# Nanobody variants against the probable cyclase otaY

The target was the probable cyclase otaY from Aspergillus niger.

Target sequence: MDLKSRAETFLTTIVNRRETASIEHYLHPDAQFKHNDLPSMSTAELLAFWPQVLDESPDFRVQILATIAEGLRVWVYSRVEGRLGKGVMDDVHMLEFDGNGLLIRSRGIQREVVEEMEK

Starting nanobody, numbered sequentially along the chain: EVQLVESGGGLVKPGGSLRLSCAASGFPVNSRGMAWFRQAPGKEREFVSAISSKGFTLYADSVKGRFTISRDNAKNSLYLQMNSLRAEDTAVYYCAASSLRNFWNLLEGVGAYWGQGTLVTVSS

The predicted pose of the binder on its target:
């Protein structure tokens, strides 16, 4: 199983394709998800959370920039834009899969990109 | 005129329960994201729980399974039911309302209306 592709597809399916119902088969039922300083979310909470984010951010998009994997862990670096009230963001999702390819844990760190003039 | 007034704080023994209320005026309580935050002496204000206009709820890890956020549209009020209280729950509790239907901007520290707070003390 190619966990790099699986991780990238998981993220682009949610955000770019906006297919929040179809991501359930990527998720372990006991998974835990944490992003920045937000409270951790269970699988059920994540599935309820994403439709609301997408409703508020019709232009929300992710561009995969780099992906590194070791064993069952995959780190995905991406560029994020179109979040309501936010500029362009750099995002790292640190994903951990179980032996069956289900996401069991993730941590996300995200910061706003300050665009420099003359680049 | 948006106003939020908290009540229901007090002194309670460890393991006890309290229910906090937040009376909202100037907007329907179900039209915005709403949240509870708390601030212990000498610490930064921290997130406790939130509810979106559509009813999605989120809880800080430290309170999951013990606290329940809810609202009553007829009374235009937000509630926090706090069970199995611990000394570490001692804080001033604040009600907050988002400028948005979701609450994610409150979690990021922007665009909010705040109440004056109600003190909860958990002590033997």
């Amino acid at each position: 199983m190619d966990l790099k592709s699986r991780a990238e597809t998981f993220l682009t399916t949610i955000v770019n394709r906006r297919e929040t119902a179809s991501i359930e088969h990527y998720l372990h039922p006991d998974a835990q998800f944490k992003h920045n300083d937000l409270p951790s979310m269970s699988t059920a909470e994540l599935l309820a959370f994403w439709p609301q984010v997408l409703d508020e951010s019709p232009d929300f998009r992710v561009q995969i920039l780099a992906t590194i994997a070791e064993g069952l862990r995959v780190w995905v670096y991406s560029r994020v834009e179109g979040r309501l009230g936010k500029g362009v963001m750099d995002d790292v999702h640190m994903l951990e899969f179980d032996g069956n390819g289900l996401l069991i844990r993730s941590r996300g760190i995200q910061r706003e990109v300050v665009e420099e003039m003359e680049k | 005129e948006v106003q939020l007034v908290e009540s229901g704080g007090g002194l309670v023994k460890p393991g006890g329960s309290l229910r906090l209320s937040c009376a909202a005026s100037g907007f329907p309580v179900n039209s915005r994201g709403m949240a509870w935050f708390r601030q212990a002496p000498g610490k930064e204000r921290e997130f406790v729980s939130a509810i979106s206009s559509k009813g999605f709820t989120l809880y800080a890890d430290s309170v999951k399974g013990r606290f329940t956020i809810s609202r009553d549209n007829a009374k235009n009020s937000l509630y926090l039911q706090m069970n199995s209280l611990r000394a570490e729950d001692t804080a001033v509790y604040y009600c907050a309302a988002s400028s948005l239907r979701n609450f994610w901007n409150l979690l990021e520290g922007v665009g909010a209306y705040w109440g004056q707070g109600t003190l909860v003390t958990v002590s033997s």

All structures and binding outcomes here were computed predictions, and none was measured experimentally.

## Round 1

Ser52Tyr+Asn102Leu+Trp104Asp+Glu108Val altered CDR2 and CDR3 of the starting nanobody, which had no reliable placement on the target. The combination was expected to reduce affinity and was dropped. The variant could not be placed reliably either, so contacts offered no explanation.

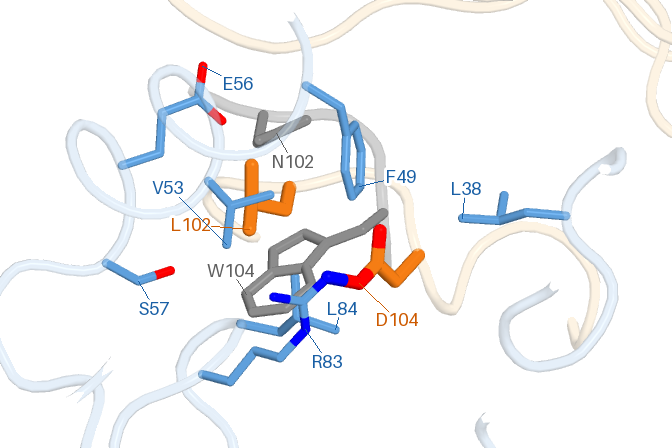
Trp104Asp and Asn102Leu (old side chains gray, new orange) near target Leu38, Phe49, Glu56 and Arg83 (blue), with the old binder overlaid on the new pose. These views use one predicted model apiece and draw its polar contacts as dashes; the text goes by what most predictions agree on, which may be fewer bonds.

## Round 2

Tyr59Trp+Glu108Tyr enlarged a CDR2 aromatic and removed a CDR3 charge, at positions with no established contacts. Affinity was expected to fall, and the starting design remained the parent sequence. The binding mode was still uncertain, leaving the cause open.

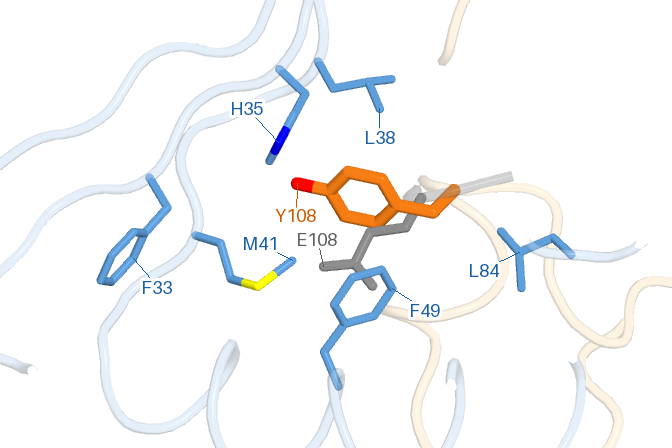
Glu108Tyr near target His35, Leu38 and Phe49, with the old binder overlaid on the new pose.

## Round 3

Ser31Thr+Asn102Ser changed small polar residues in CDR1 and CDR3, again without known partners. This pair was expected to enhance affinity and was carried forward. In the now defined complex, binder Ser102 hydrogen-bonded to target Glu56 through both side chain and backbone, while binder Thr31 made no consistent contact. Ser102 seemed the likelier contributor, although neither substitution was tested alone.

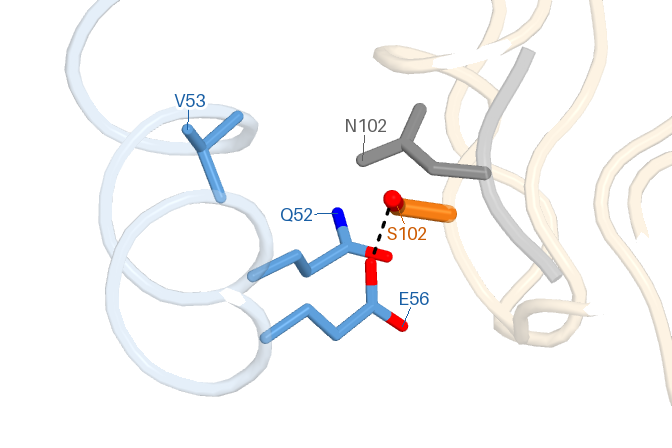
Asn102Ser beside target Gln52, Val53 and Glu56.

## Round 4

Phe56Leu replaced a CDR2 ring lying against the target's helical Ala48 and Phe49. Predicted affinity was essentially unchanged, and phenylalanine stayed. Leucine covered the same residues, suggesting that this patch accepted aliphatic as well as aromatic groups, although some contacts elsewhere lapsed.

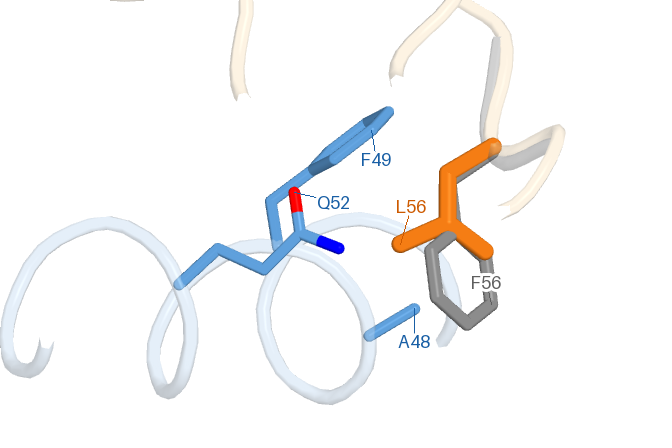
Phe56Leu beside target Ala48, Phe49 and Gln52.

## Round 5

In Thr31Ser+Gly33Ser+Lys54Arg+Leu100Gln, the only outgoing residue with consistent contacts was Leu100 in CDR3, which rested on target Glu56 and Leu84. The set was expected to enhance affinity greatly and became the parent sequence.

The nanobody shifted on the target. Its Arg54 formed a salt bridge with target Asp55, its Ser33 grazed target Gln52 and Glu56, and its Gln100 only brushed target Leu84. Binder Leu58 and Lys64 gained packing and a salt bridge, respectively, with target Glu45. The new seating and charge pairs plausibly helped, but no single substitution could be credited.

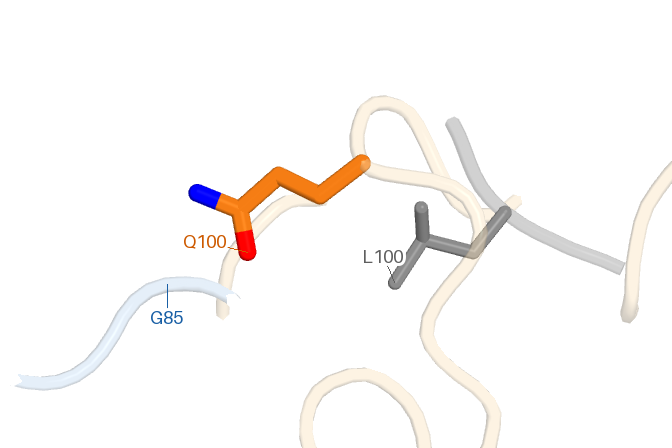
Leu100Gln near target Gly85, with the old binder overlaid on the new pose.

## Round 6

Phe56Trp+Trp104Thr changed two aromatics. Binder Phe56 had touched target Glu45, Ala48 and Phe49, while Trp104 in CDR3 had nestled among target His35, Leu38, Phe49, Trp50, Val53, Phe60 and Arg83. A large reduction in affinity was expected, and the pair was discarded.

Binder Thr104 hydrogen-bonded to target Glu56 and Arg83 but packed only against target Phe49. Binder Trp56 additionally reached target Gln52. Vacating a largely hydrophobic pocket probably cost more than these contacts returned.

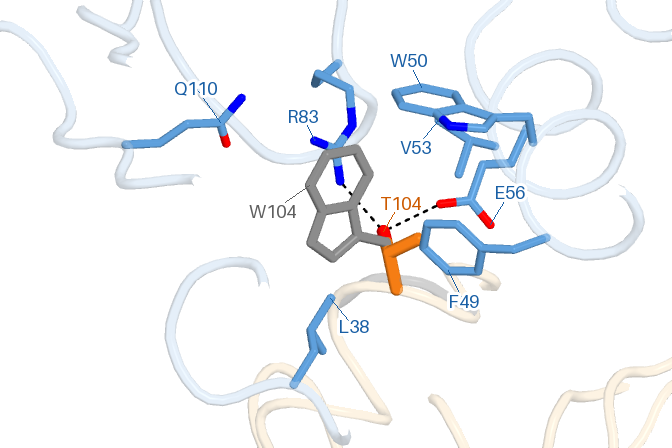
Trp104Thr among target Leu38, Phe49, Trp50, Val53, Glu56 and Arg83.

## Round 7

Arg54Lys exchanged the CDR2 residue paired with target Asp55. No appreciable change in affinity was expected, so arginine remained. Lysine preserved the salt bridge, suggesting that either positive side chain could serve.

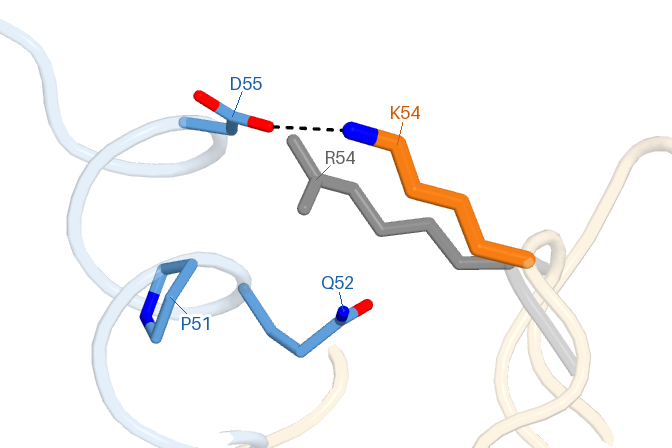
Arg54Lys beside target Pro51, Gln52 and Asp55.

## Round 8

Ser52Tyr+Trp104Asp replaced a CDR2 serine hydrogen-bonded to target Gln52 and the tryptophan in the pocket. Together they were expected to reduce affinity sharply and were not kept. The variant had no dependable binding mode. A carboxylate would suit the nonpolar pocket poorly and tyrosine might crowd the helix, but no contacts could confirm either idea.

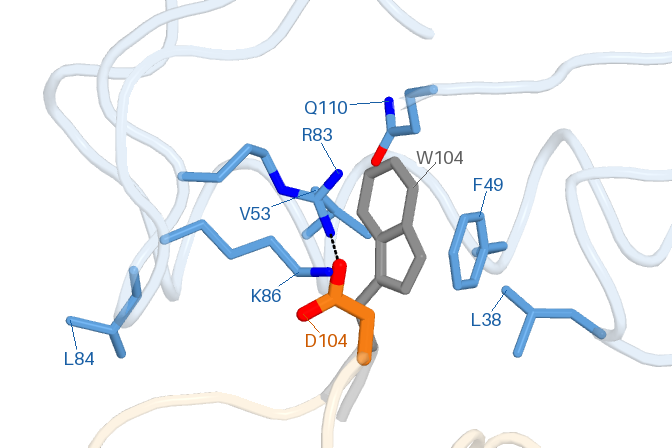
Trp104Asp with target Leu38, Phe49, Val53 and Arg83.

## Round 9

Ser98Asp put a negative charge at a CDR3 position with no lasting target contact. It was expected to enhance affinity and joined the parent sequence. The aspartate made no lasting contact either, but binder Ser33 and Ser53 gained hydrogen bonds to target Gln52, while binder Ser52 lost its packing there. An indirect effect on loop shape was one possible reason.

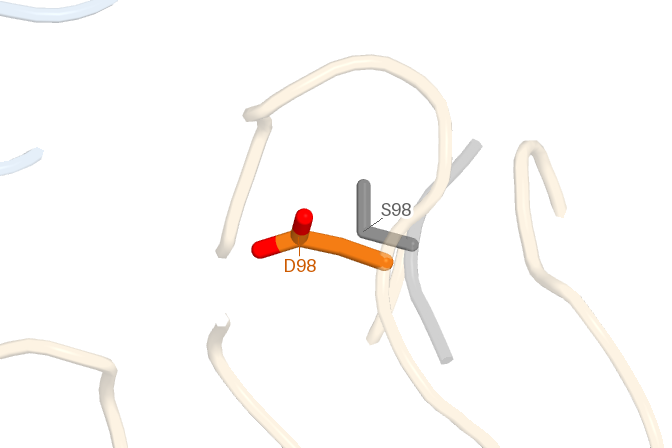
Ser98Asp, with no target residue near enough to be drawn.

## Round 10

Before Arg54Leu+Ser102Ile, the arginine lay against target Gln52 and salt-bridged target Asp55, while the serine lightly touched target Glu56 and Leu84. Expected affinity dropped steeply, and the parent sequence stood.

Binder Leu54 merely grazed target Gln52, which also lost its hydrogen bonds from binder Ser33 and Ser53. Binder Ile102 packed against target Leu84. Losing the salt bridge and these polar contacts probably outweighed the added hydrophobic contact.

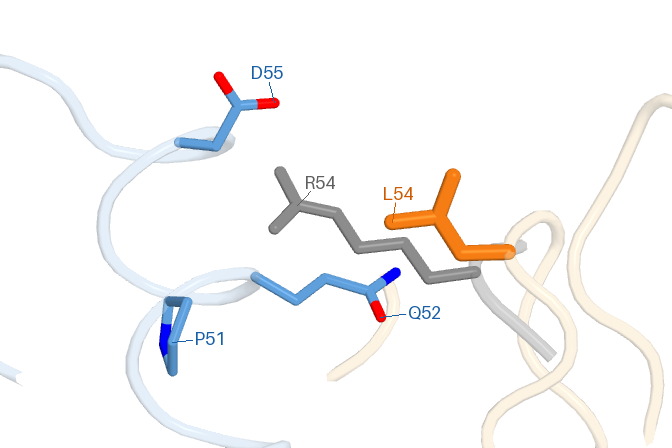
Arg54Leu beside target Pro51, Gln52 and Asp55.

## Round 11

Arg54Lys+Asp98Gln+Val110Glu+Ala112Ser changed the partner of target Asp55 and three CDR3 residues, of which only Val110 brushed the target, at Lys86. The set was expected to reduce affinity and was left behind.

Binder Lys54 kept the salt bridge and binder Glu110 added one to target Lys86, but binder Ser33 and Ser53 no longer bonded to target Gln52. Since Arg54Lys alone had been neutral and those bonds had arrived with Ser98Asp, removing that aspartate was a plausible, unproven cause.

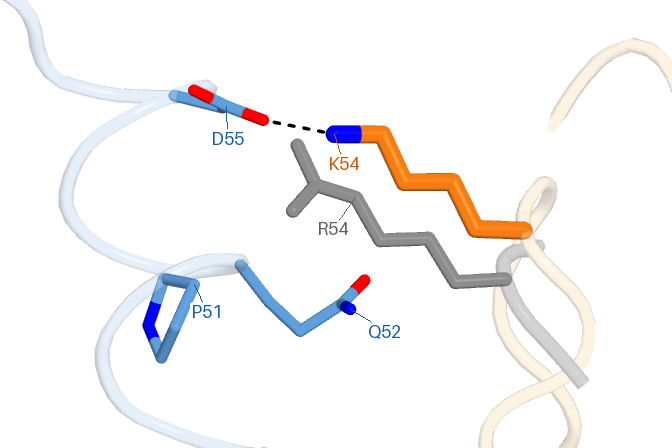
Arg54Lys near target Pro51, Gln52 and Asp55.

## Round 12

Arg54Asn+Trp104Asp+Asn105Glu+Leu107Phe replaced the salt-bridging arginine, the pocket tryptophan and two CDR3 neighbors. Binder Asn105 had hydrogen-bonded to target Arg83 and the backbone of target Leu84, and binder Leu107 had covered target Leu38 and Phe49. The variant was set aside, with greatly reduced affinity expected.

Binder Asp104 paired with target Arg83 and Lys86, but lost most pocket packing and sat near the negative target Glu56. Binder Glu105 likewise approached target Glu112, and binder Asn54 could not salt-bridge target Asp55. The new charge pairs apparently could not offset the losses and repulsion.

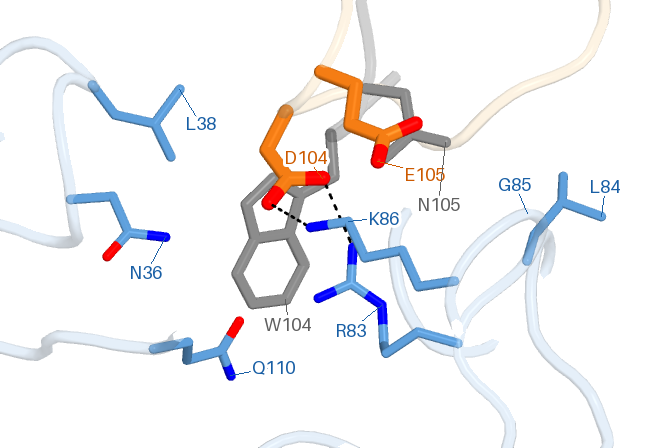
Trp104Asp and Asn105Glu near target Leu38, Arg83, Leu84 and Lys86.

## Round 13

Leu58His altered a CDR2 side chain resting on target Pro39, Met41 and Glu45. This substitution was expected to reduce affinity, so leucine was retained. Histidine lost contact with target Pro39, binder Phe56 left target Phe49, and binder Glu108 lost its salt bridge to target Lys86. The polar ring probably fitted the proline and methionine surface less well.

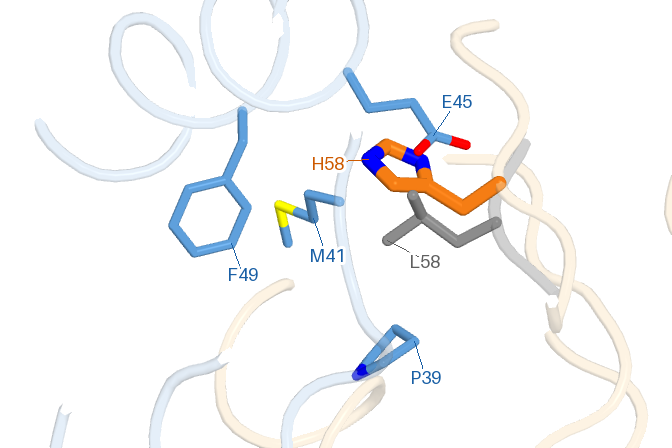
Leu58His beside target Pro39, Met41, Glu45 and Phe49.

## Round 14

Among the residues replaced in Asn30Ser+Ser33Gly+Ser99Gly+Gln100Leu, Ser33 had hydrogen-bonded to target Gln52 and Gln100 had grazed target Leu84. The others had no consistent partners. Lower affinity was expected, and none was adopted.

Binder Gly33 and Ser53 made no hydrogen bonds to target Gln52, and binder Leu100 still only grazed target Leu84. The missing hydroxyl and the added flexibility of the glycines may both have contributed.

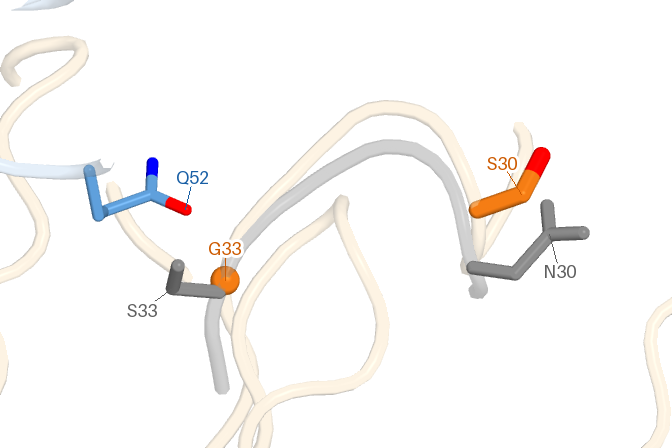
Ser33Gly and Asn30Ser with target Gln52.

## Round 15

Ser53Asp+Thr57Trp+Phe103Thr+Trp104Leu changed CDR2 residues touching target Gln52 and, lightly, Glu45, along with the pocket tryptophan and its neighbor, which lay on target Phe49 and Gln52. The combination was expected to reduce affinity and was not carried forward.

Binder Leu104 reached only target Leu38, Val53 and Arg83. Binder Thr103 traded packing on target Phe49 for hydrogen bonds to target Gln52 and Glu56, and binder Asp53 kept its hydrogen bond but brought like charge near target Glu56. Reduced aromatic packing and repulsion were the likely costs.

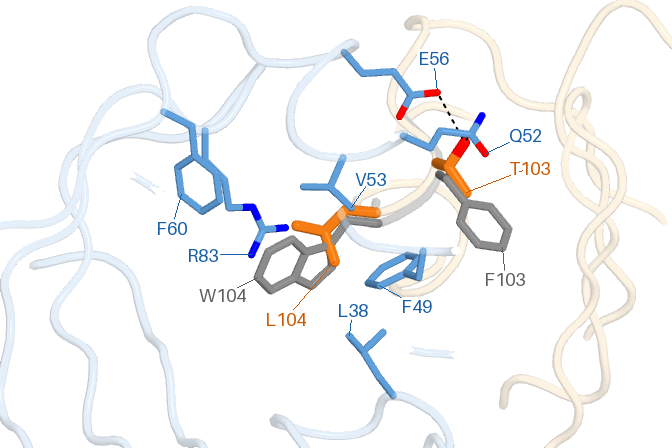
Trp104Leu and Phe103Thr among target Leu38, Phe49, Gln52, Val53, Glu56 and Arg83.

## Overall best design

The round 9 design ranked highest, with predicted affinity far above that of the start. It carried Gly33Ser+Lys54Arg+Ser98Asp+Leu100Gln+Asn102Ser, and its interface was modelled with confidence.

Final sequence: EVQLVESGGGLVKPGGSLRLSCAASGFPVNSRSMAWFRQAPGKEREFVSAISSRGFTLYADSVKGRFTISRDNAKNSLYLQMNSLRAEDTAVYYCAADSQRSFWNLLEGVGAYWGQGTLVTVSS

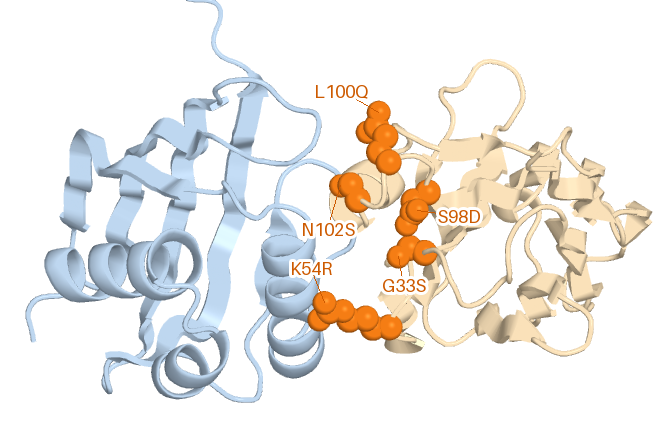
The final complex, with the target pale blue, the binder pale orange and side chains differing from the start as orange spheres.

## What the predictions favored

The predictions favored a large aromatic at binder position 104, filling the pocket around target Leu38, Phe49, Val53 and Phe60. Hydrophobic binder residues Phe103, Leu107, Leu58 and phenylalanine or leucine at 56 extended the packing, with framework Phe47 on target Pro39.

Around this core, they favored small hydroxyl groups at binder positions 33, 52 and 53 for target Gln52, and a positive charge at 54 for target Asp55. Binder Asn105 hydrogen-bonded to target Arg83, and binder Glu108 paired with target Arg83 and Lys86. Aspartate was preferred at binder position 98 despite making no lasting contact.

The predictions disfavored histidine at binder position 58. They also disfavored variants with a smaller or charged residue at 104, a neutral one at 54 or glycine at 33, although these changes always came with others. Added salt bridges did not rescue variants that gave up the pocket packing or the serine hydrogen bonds to target Gln52.